Reading a binder's interface with a JAB domain-containing protein

Our target was a JAB domain-containing protein, with this sequence: MKTTKQQQGQKTQRRAKKNAQGVQLSLFDSDLRALTDRELIEELTPHADKVAEDWEWSYSMERLFNQLTPQRRRIAVAAVELYRRREGKGKLAERIRSSVSIHRIMQPYLAHLEVEEFWVLPLSNSCRLIRPVRVSVGGIDQTLADVRTVMRKLLEVGATCFAVAHNHPSGDIRPSREDNRLTEALQEAGVLMNIKLIDHVIIGGDSYYSYMDDGAI

We started from this 65-residue minibinder: SEELEREREQAKERLREAIRRNGNPSARFLMQVILDLLSDESEPLTDKEISALVQASKIAIKKFQ

Here is the predicted structure of the unmutated complex.
Amino acid sequence: MKTTKQQQGQKTQRRAKKNAQGVQLSLFDSDLRALTDRELIEELTPHADKVAEDWEWSYSMERLFNQLTPQRRRIAVAAVELYRRREGKGKLAERIRSSVSIHRIMQPYLAHLEVEEFWVLPLSNSCRLIRPVRVSVGGIDQTLADVRTVMRKLLEVGATCFAVAHNHPSGDIRPSREDNRLTEALQEAGVLMNIKLIDHVIIGGDSYYSYMDDGAI
Amino acid sequence: SEELEREREQAKERLREAIRRNGNPSARFLMQVILDLLSDESEPLTDKEISALVQASKIAIKKFQ
């Protein structure tokens, strides 16, 4: 039943609807499944009307988060990630099928930074993302140090293959000589440790470069 | 386990010798990565991590001999 709720009632006064049990709602939350999307958005921002209108046609988490203050966005992203992990026993992590998946996942983290960050995407046997891990901030100063750090993180989480991503704040997505050397070293280390490098993605503004798409790996 | 710690120390020593003998910069670099990971005391390695690194050391030494 898709109730068209045009009522402008006092949402803050609204009780959680009785569920099948009529049971006391938990101390931490009302039954979130009983709330409308607008009511949930009211918990996130005082500007809920505009945000809810955008949400109702877009269903885009990225657009939703971008309409929050930085502090609220950070909190909301953390809550979503914790919820995903709690539900994760029955849910599959996103499968990485191509550079497009890597770009979609990493664009929100990397596209707007003023400094370089280098991230690892450890993957399971089925090429599903375990979780993105930031390896360095401020660029790559030593190839040996970066390769050790990446491989250590992959071992810690039990990854069987991986991708890496970093950004160029200038917006230029062309690989540097140092990017090429690091990529080659990671690929070779991956062969020795049986953790295959599947792609390296460079993000610059709205664009990206993929070593795999370019045939460079 | 104590067996894996013994294997860890043996792998480190064999890597040091292999690096010393090998003039190929790329081979030395890759073996040095494995050696540094085996030698990192900043956080304890699990038995599973030690086993994986010991195996990687054997593969690398054989490959670059």

Every structure and binding outcome you will meet here was computed, not measured.

The first mutant was V33->K + P44->Y. On the binder's second helix, V33 rested against the target's V147 and R148, while P44, in a loop, only grazed the target's R152. The predicted effect was strongly unfavorable for binding, and no reliable pose emerged. A lysine beside R148 may have brought repulsion where valine had offered packing, but we could not separate that from the loss of the loop's proline.

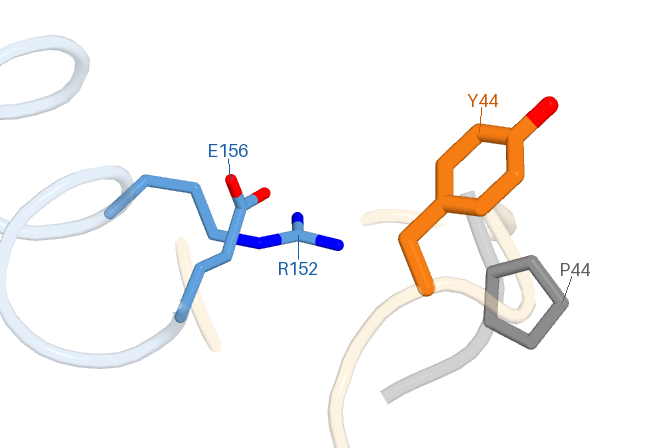
P44->Y laid onto the earlier design's pose near target R152 and E156, with the old side chain gray, the new one orange and target residues blue. Dashes in these pictures mark polar contacts in a single prediction; the text counts only contacts that most of the models share.

Next came E43->K. This loop residue made a salt bridge and a backbone hydrogen bond with the target's R152, but also sat near the like-charged E156. The effect on predicted binding was about neutral, so the starting design remained the running best. The lysine packed against R152 and paired with E156, while binder L37 lost touch with target M193. It seems we had simply traded one charge partner for another.

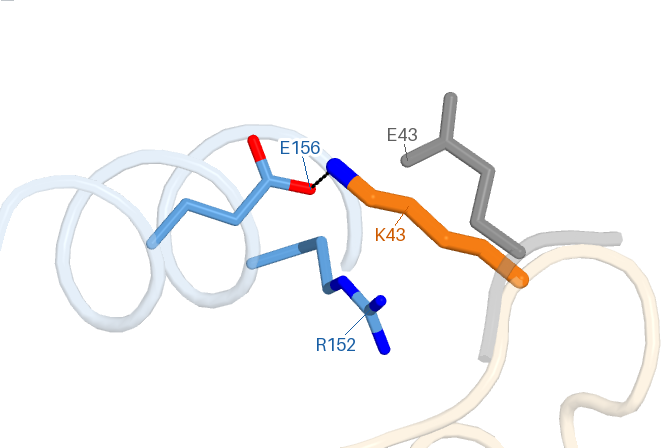
E43->K with target R152 and E156.

Then we had E49->K, on the third helix, where the glutamate lay against the target's L155. Predicted binding deteriorated sharply, and the complex could not be modelled with confidence. You might have expected a lysine to welcome the nearby target E156, but R152 was in that neighborhood too. The contacts did not settle the cause.

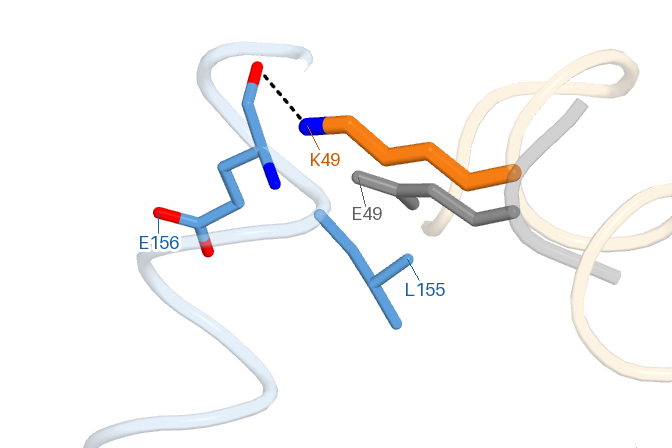
E49->K with target L155 and E156.

In L37->V + A56->V, both of the binder's contacting helices changed. L37 reached the target's R148, R152 and M193, and A56 also touched M193. This pair came out as highly unfavorable for predicted binding, with no dependable pose. Valine is shorter than leucine and bulkier than alanine, so the mutant may have opened a gap on one side of M193 and crowded the other.

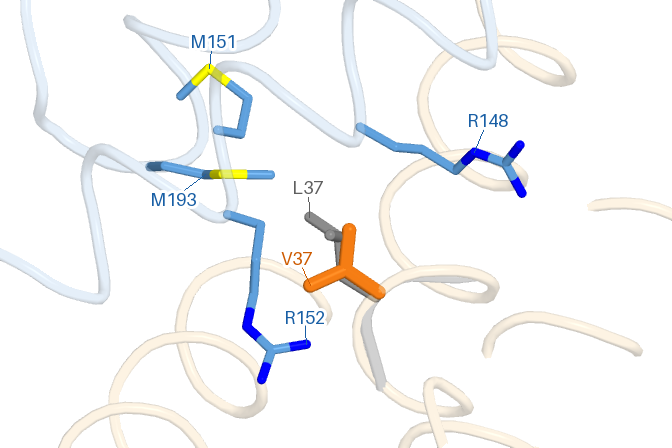
L37->V laid onto the earlier design's pose, with target R148, M151, R152 and M193.

K63->L changed a residue near the end of the third helix that just brushed the target's L192. Its effect on computed binding was negative. The binder took up a different pose, with the new leucine against the target's W57. An exposed hydrophobic side chain can favor a competing site, and that may have happened here.

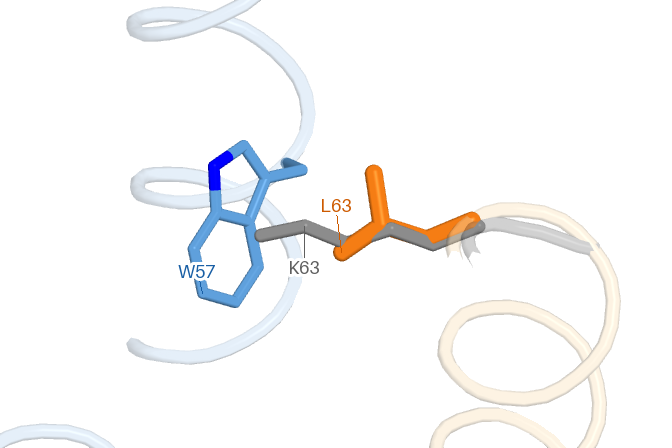
K63->L with target W57, the two binders superimposed.

With A56->G + A60->G, we removed the methyl groups that met the target's M193 and L192, respectively. Modelled binding fell a long way, and no convincing pose was found. Even alanine supplies useful packing at close range, and glycine tends to loosen a helix, so both the surface and its support probably suffered.

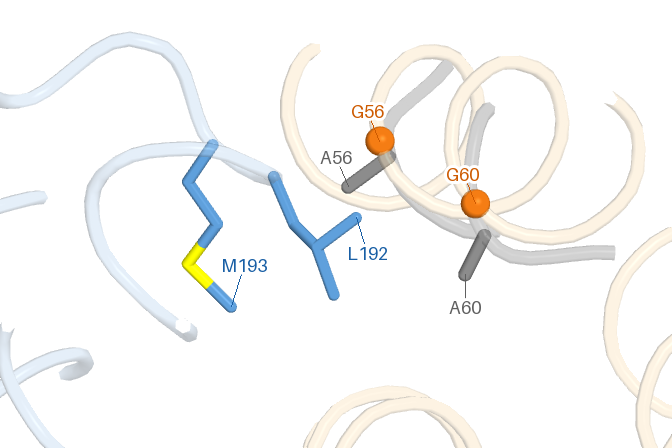
A56->G + A60->G with target L192 and M193.

The next mutant was L37->K + L45->Q. L37, you will recall, lay among the target's R148, R152 and M193, while L45 in the loop only skimmed R152. The prediction was very unfavorable for binding and gave no trustworthy pose. A positive charge between two arginines was a plausible culprit, although losing the loop leucine could also have mattered.

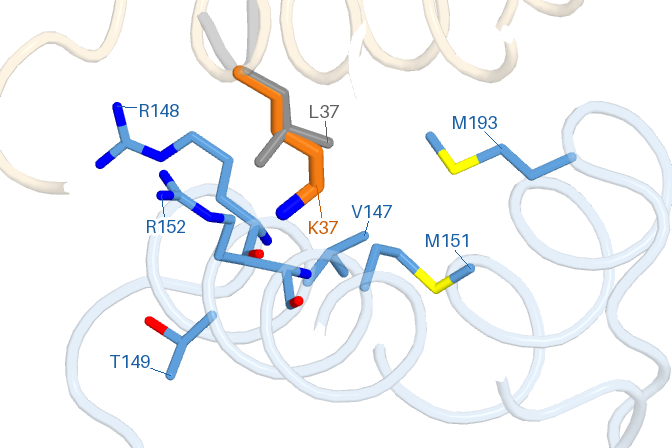
L37->K laid onto the earlier design's pose, with target residues including R148, R152 and M193.

L45->K + A60->E replaced that same loop leucine, at the fringe of target R152, along with the alanine against target L192. The effect on predicted binding was strongly negative, and the binder's placement became uncertain. Either charge could have been responsible, since the lysine would sit near an arginine and the glutamate would press against a hydrophobic side chain.

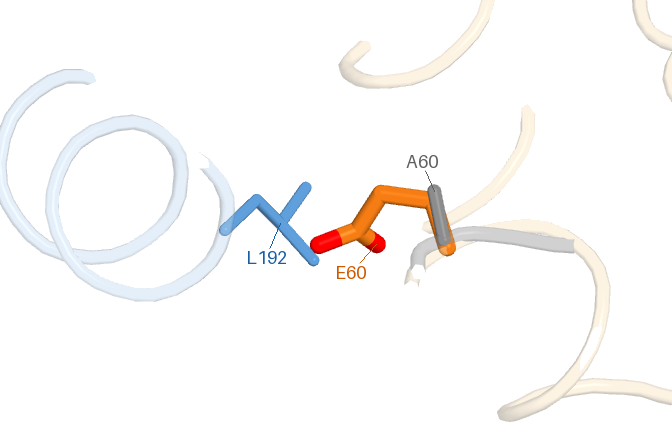
A60->E laid onto the earlier design's pose, with target L192.

L37->I kept the size and hydrophobic character of the side chain touching target R148, R152 and M193, and moved only its branch point. Binding was predicted to deteriorate. The binder adopted another pose, with the isoleucine against the target's R72. Together with the setbacks in the valine and lysine mutants, this suggested that the original site depended on leucine's particular shape.

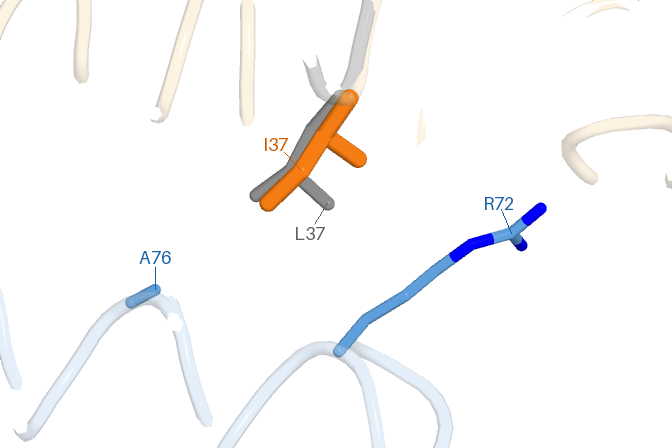
L37->I with target R72 and A76, the two binders superimposed.

Then came V33->Y + I59->T. V33 was seated on the target's V147 and R148, and I59, on the third helix, made glancing contact with L192. These mutations were markedly unfavorable for computed binding, leaving no credible pose. Tyrosine, like lysine earlier, may have been too large for the valine's space, though neither was tested alone.

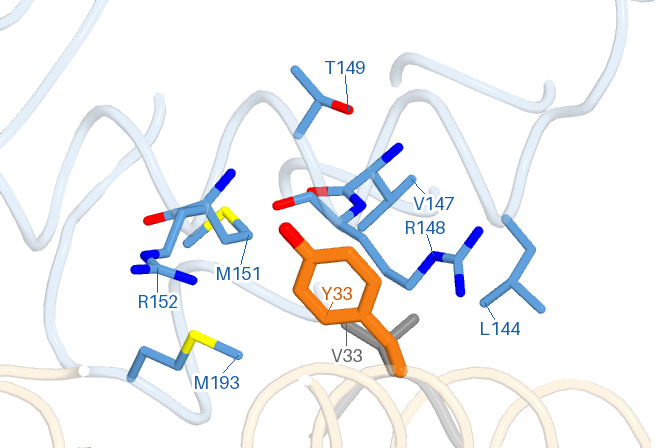
V33->Y laid onto the earlier design's pose, with target residues including V147, R148 and M151.

In F29->D + D40->E, the second helix's F29 had covered target V147, and the loop's D40 had formed a salt bridge with target R152. The effect on modelled binding was heavily negative, again without a reliable pose. Swapping an aromatic ring for a small charged group on a hydrophobic contact looked the likelier cause, but the longer acid might also have disturbed the salt bridge.

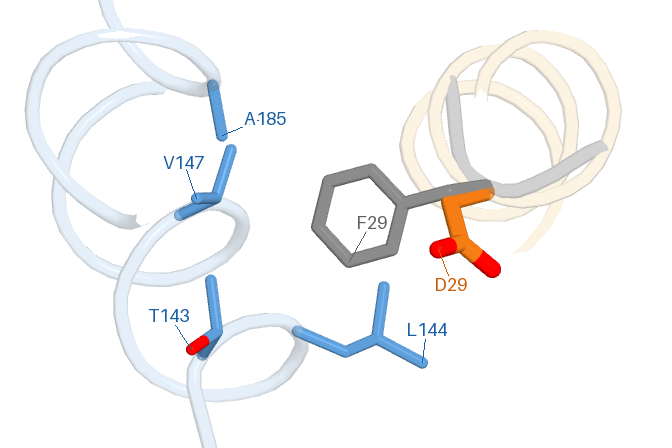
F29->D laid onto the earlier design's pose, with target T143, L144, V147 and A185.

M31->Y altered a second-helix residue that had no consistent contact with the target. Predicted binding dropped steeply. The tyrosine made no steady contact either, yet the pose shifted, binder D36 lost its salt bridge to target R148, and L37 came away from M193. The effect was presumably indirect, perhaps through the packing of the binder's own helices.

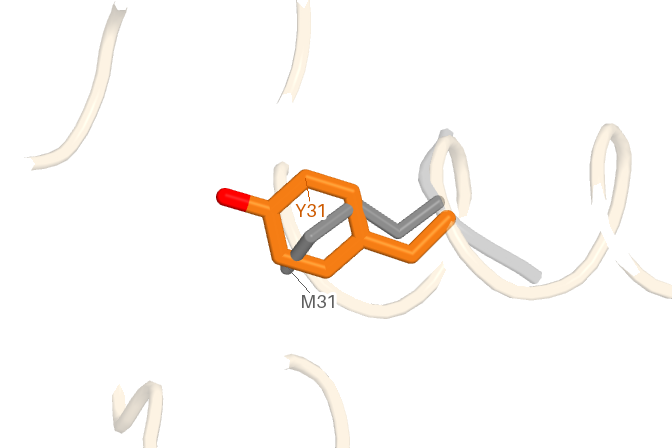
M31->Y with the two binders superimposed and no target residue close enough to be drawn.

K48->R + E49->Y changed neighbors on the third helix. K48 had no lasting contact with the target, and E49 leaned on L155. The predicted effect was favorable for binding, and this mutant became the running best. The tyrosine spread across target R152, L155 and E156, while the arginine lightly touched G158. A broad, uncharged ring plausibly covered this mixed surface better than glutamate or lysine, though the arginine may have shared the credit.

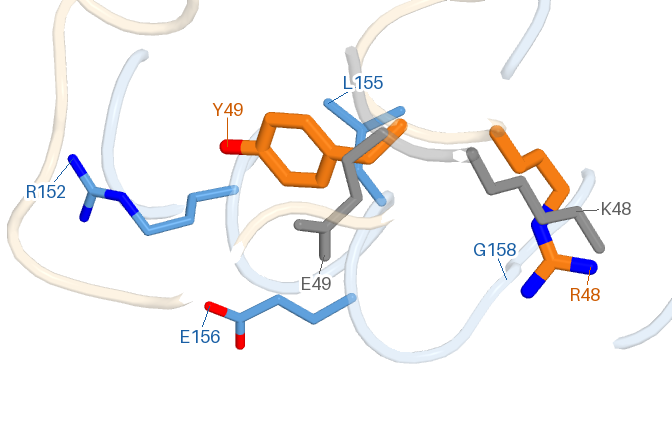
K48->R + E49->Y with target R152, L155, E156 and G158.

On that design we tried E43->R + I59->K. Here E43 sat near the like-charged target E156, with no steady bridge to R152 any longer, and I59 only grazed L192. The effect on predicted binding was strongly positive, and both mutations joined the running best. R43 formed a salt bridge with E156, despite lying near the positive R152. K59 packed along L192 and hydrogen-bonded to the backbone of target V191. Lysine's long stem and polar tip seemed suited to the rim of a hydrophobic patch. The earlier charge reversal at 43 had been neutral, but it used a different residue in a different background, so we could not divide up the gain.

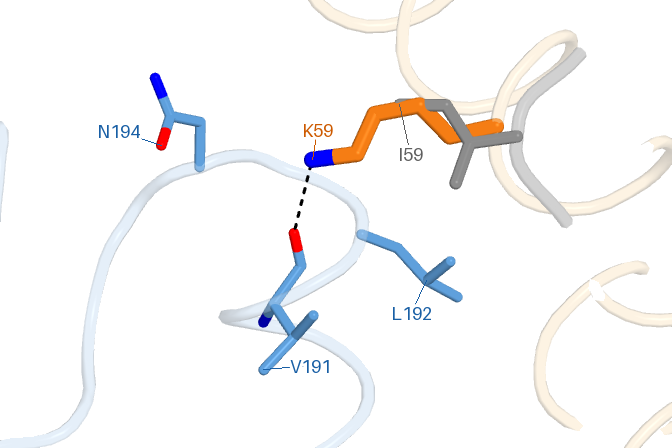
I59->K with target V191, L192 and N194.

A56->I + A60->G returned to the alanines facing target M193 and L192. Computed binding deteriorated greatly, so we kept the running best. The isoleucine touched both target residues, but the glycine hardly reached L192. Binder F29 picked up target T143 and L144, and I34 picked up L192, while L30 lost L192 and both L37 and L53 lost M193. Extra bulk at one position and less at the next turn may have rocked the binder off its seat. New contacts, you see, were no guarantee of a better prediction.

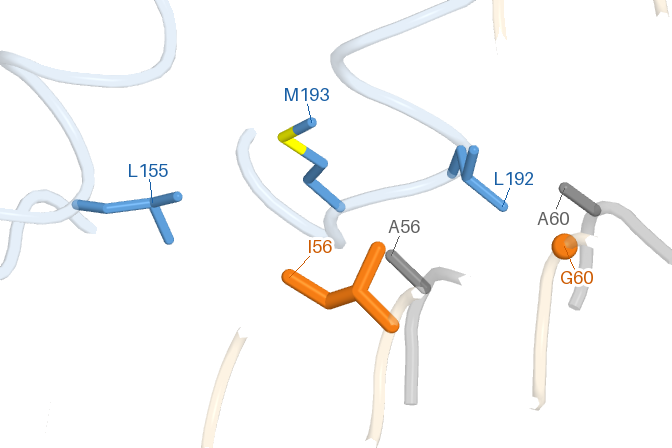
A56->I + A60->G with target L155, L192 and M193.

A52->I enlarged a third-helix residue that only just reached the target's L155. It was predicted to be favorable for binding and became the running best. The isoleucine packed against both L155 and M193, although Y49 lost its contact with E156 and K59 its hydrogen bond to V191. This mutation came alone, so the gain was its own, probably from filling spare room between hydrophobic side chains.

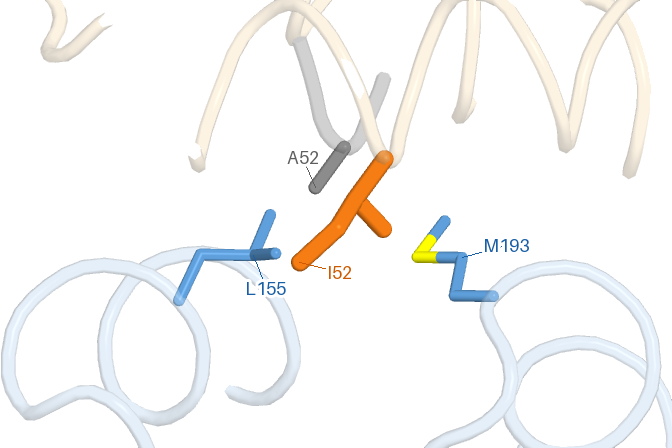
A52->I with target L155 and M193.

That left us with the best design overall, which carried E43->R + K48->R + E49->Y + A52->I + I59->K. Its modelled interface was confident, and its predicted binding was far better than at the start. Its sequence was: SEELEREREQAKERLREAIRRNGNPSARFLMQVILDLLSDESRPLTDRYISILVQASKKAIKKFQ

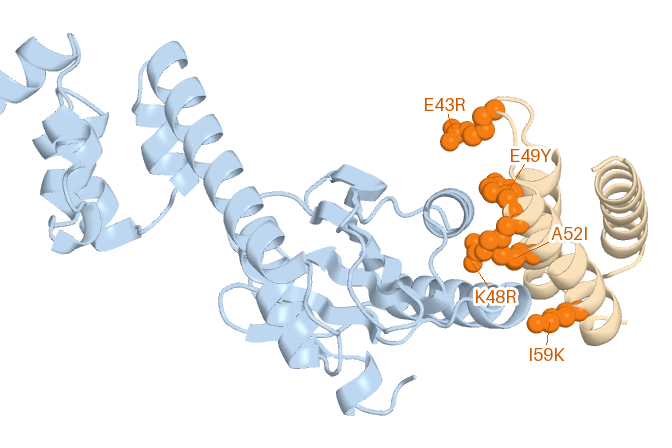
The whole final complex, with the target pale blue, the binder pale orange and the side chains that differ from the start as orange spheres.

So what did this target want? The predictions favored a closely fitted hydrophobic center. On the binder's second helix, that meant aromatic F29 and compact V33 against target V147, L30 against A189 and L192, and specifically leucine at 37 against R148, R152 and M193. On the third helix, it meant substantial hydrophobic residues, I52 and L53, over L155 and M193, with small alanines at 56 and 60 beside L192. Evidence for keeping 29, 33, 56 and 60 came only from paired mutations, and 30 and 53 were never varied.

Around that center, the favored design matched charges, with binder D36 meeting target R148, D40 meeting R152 and R43 meeting E156. Long side chains lined the rim: Y49 on L155, K59 on L192, and R48 against G158, with a hydrogen bond to the backbone of A159.

The predictions argued against charges in the hydrophobic center, lysine at 49, glycine or extra bulk in place of the close-fitting alanines, leucine at 63, and tyrosine at 31, even though that position had no steady target contact. They favored keeping the snug contacts intact and extending the interface where there was still room.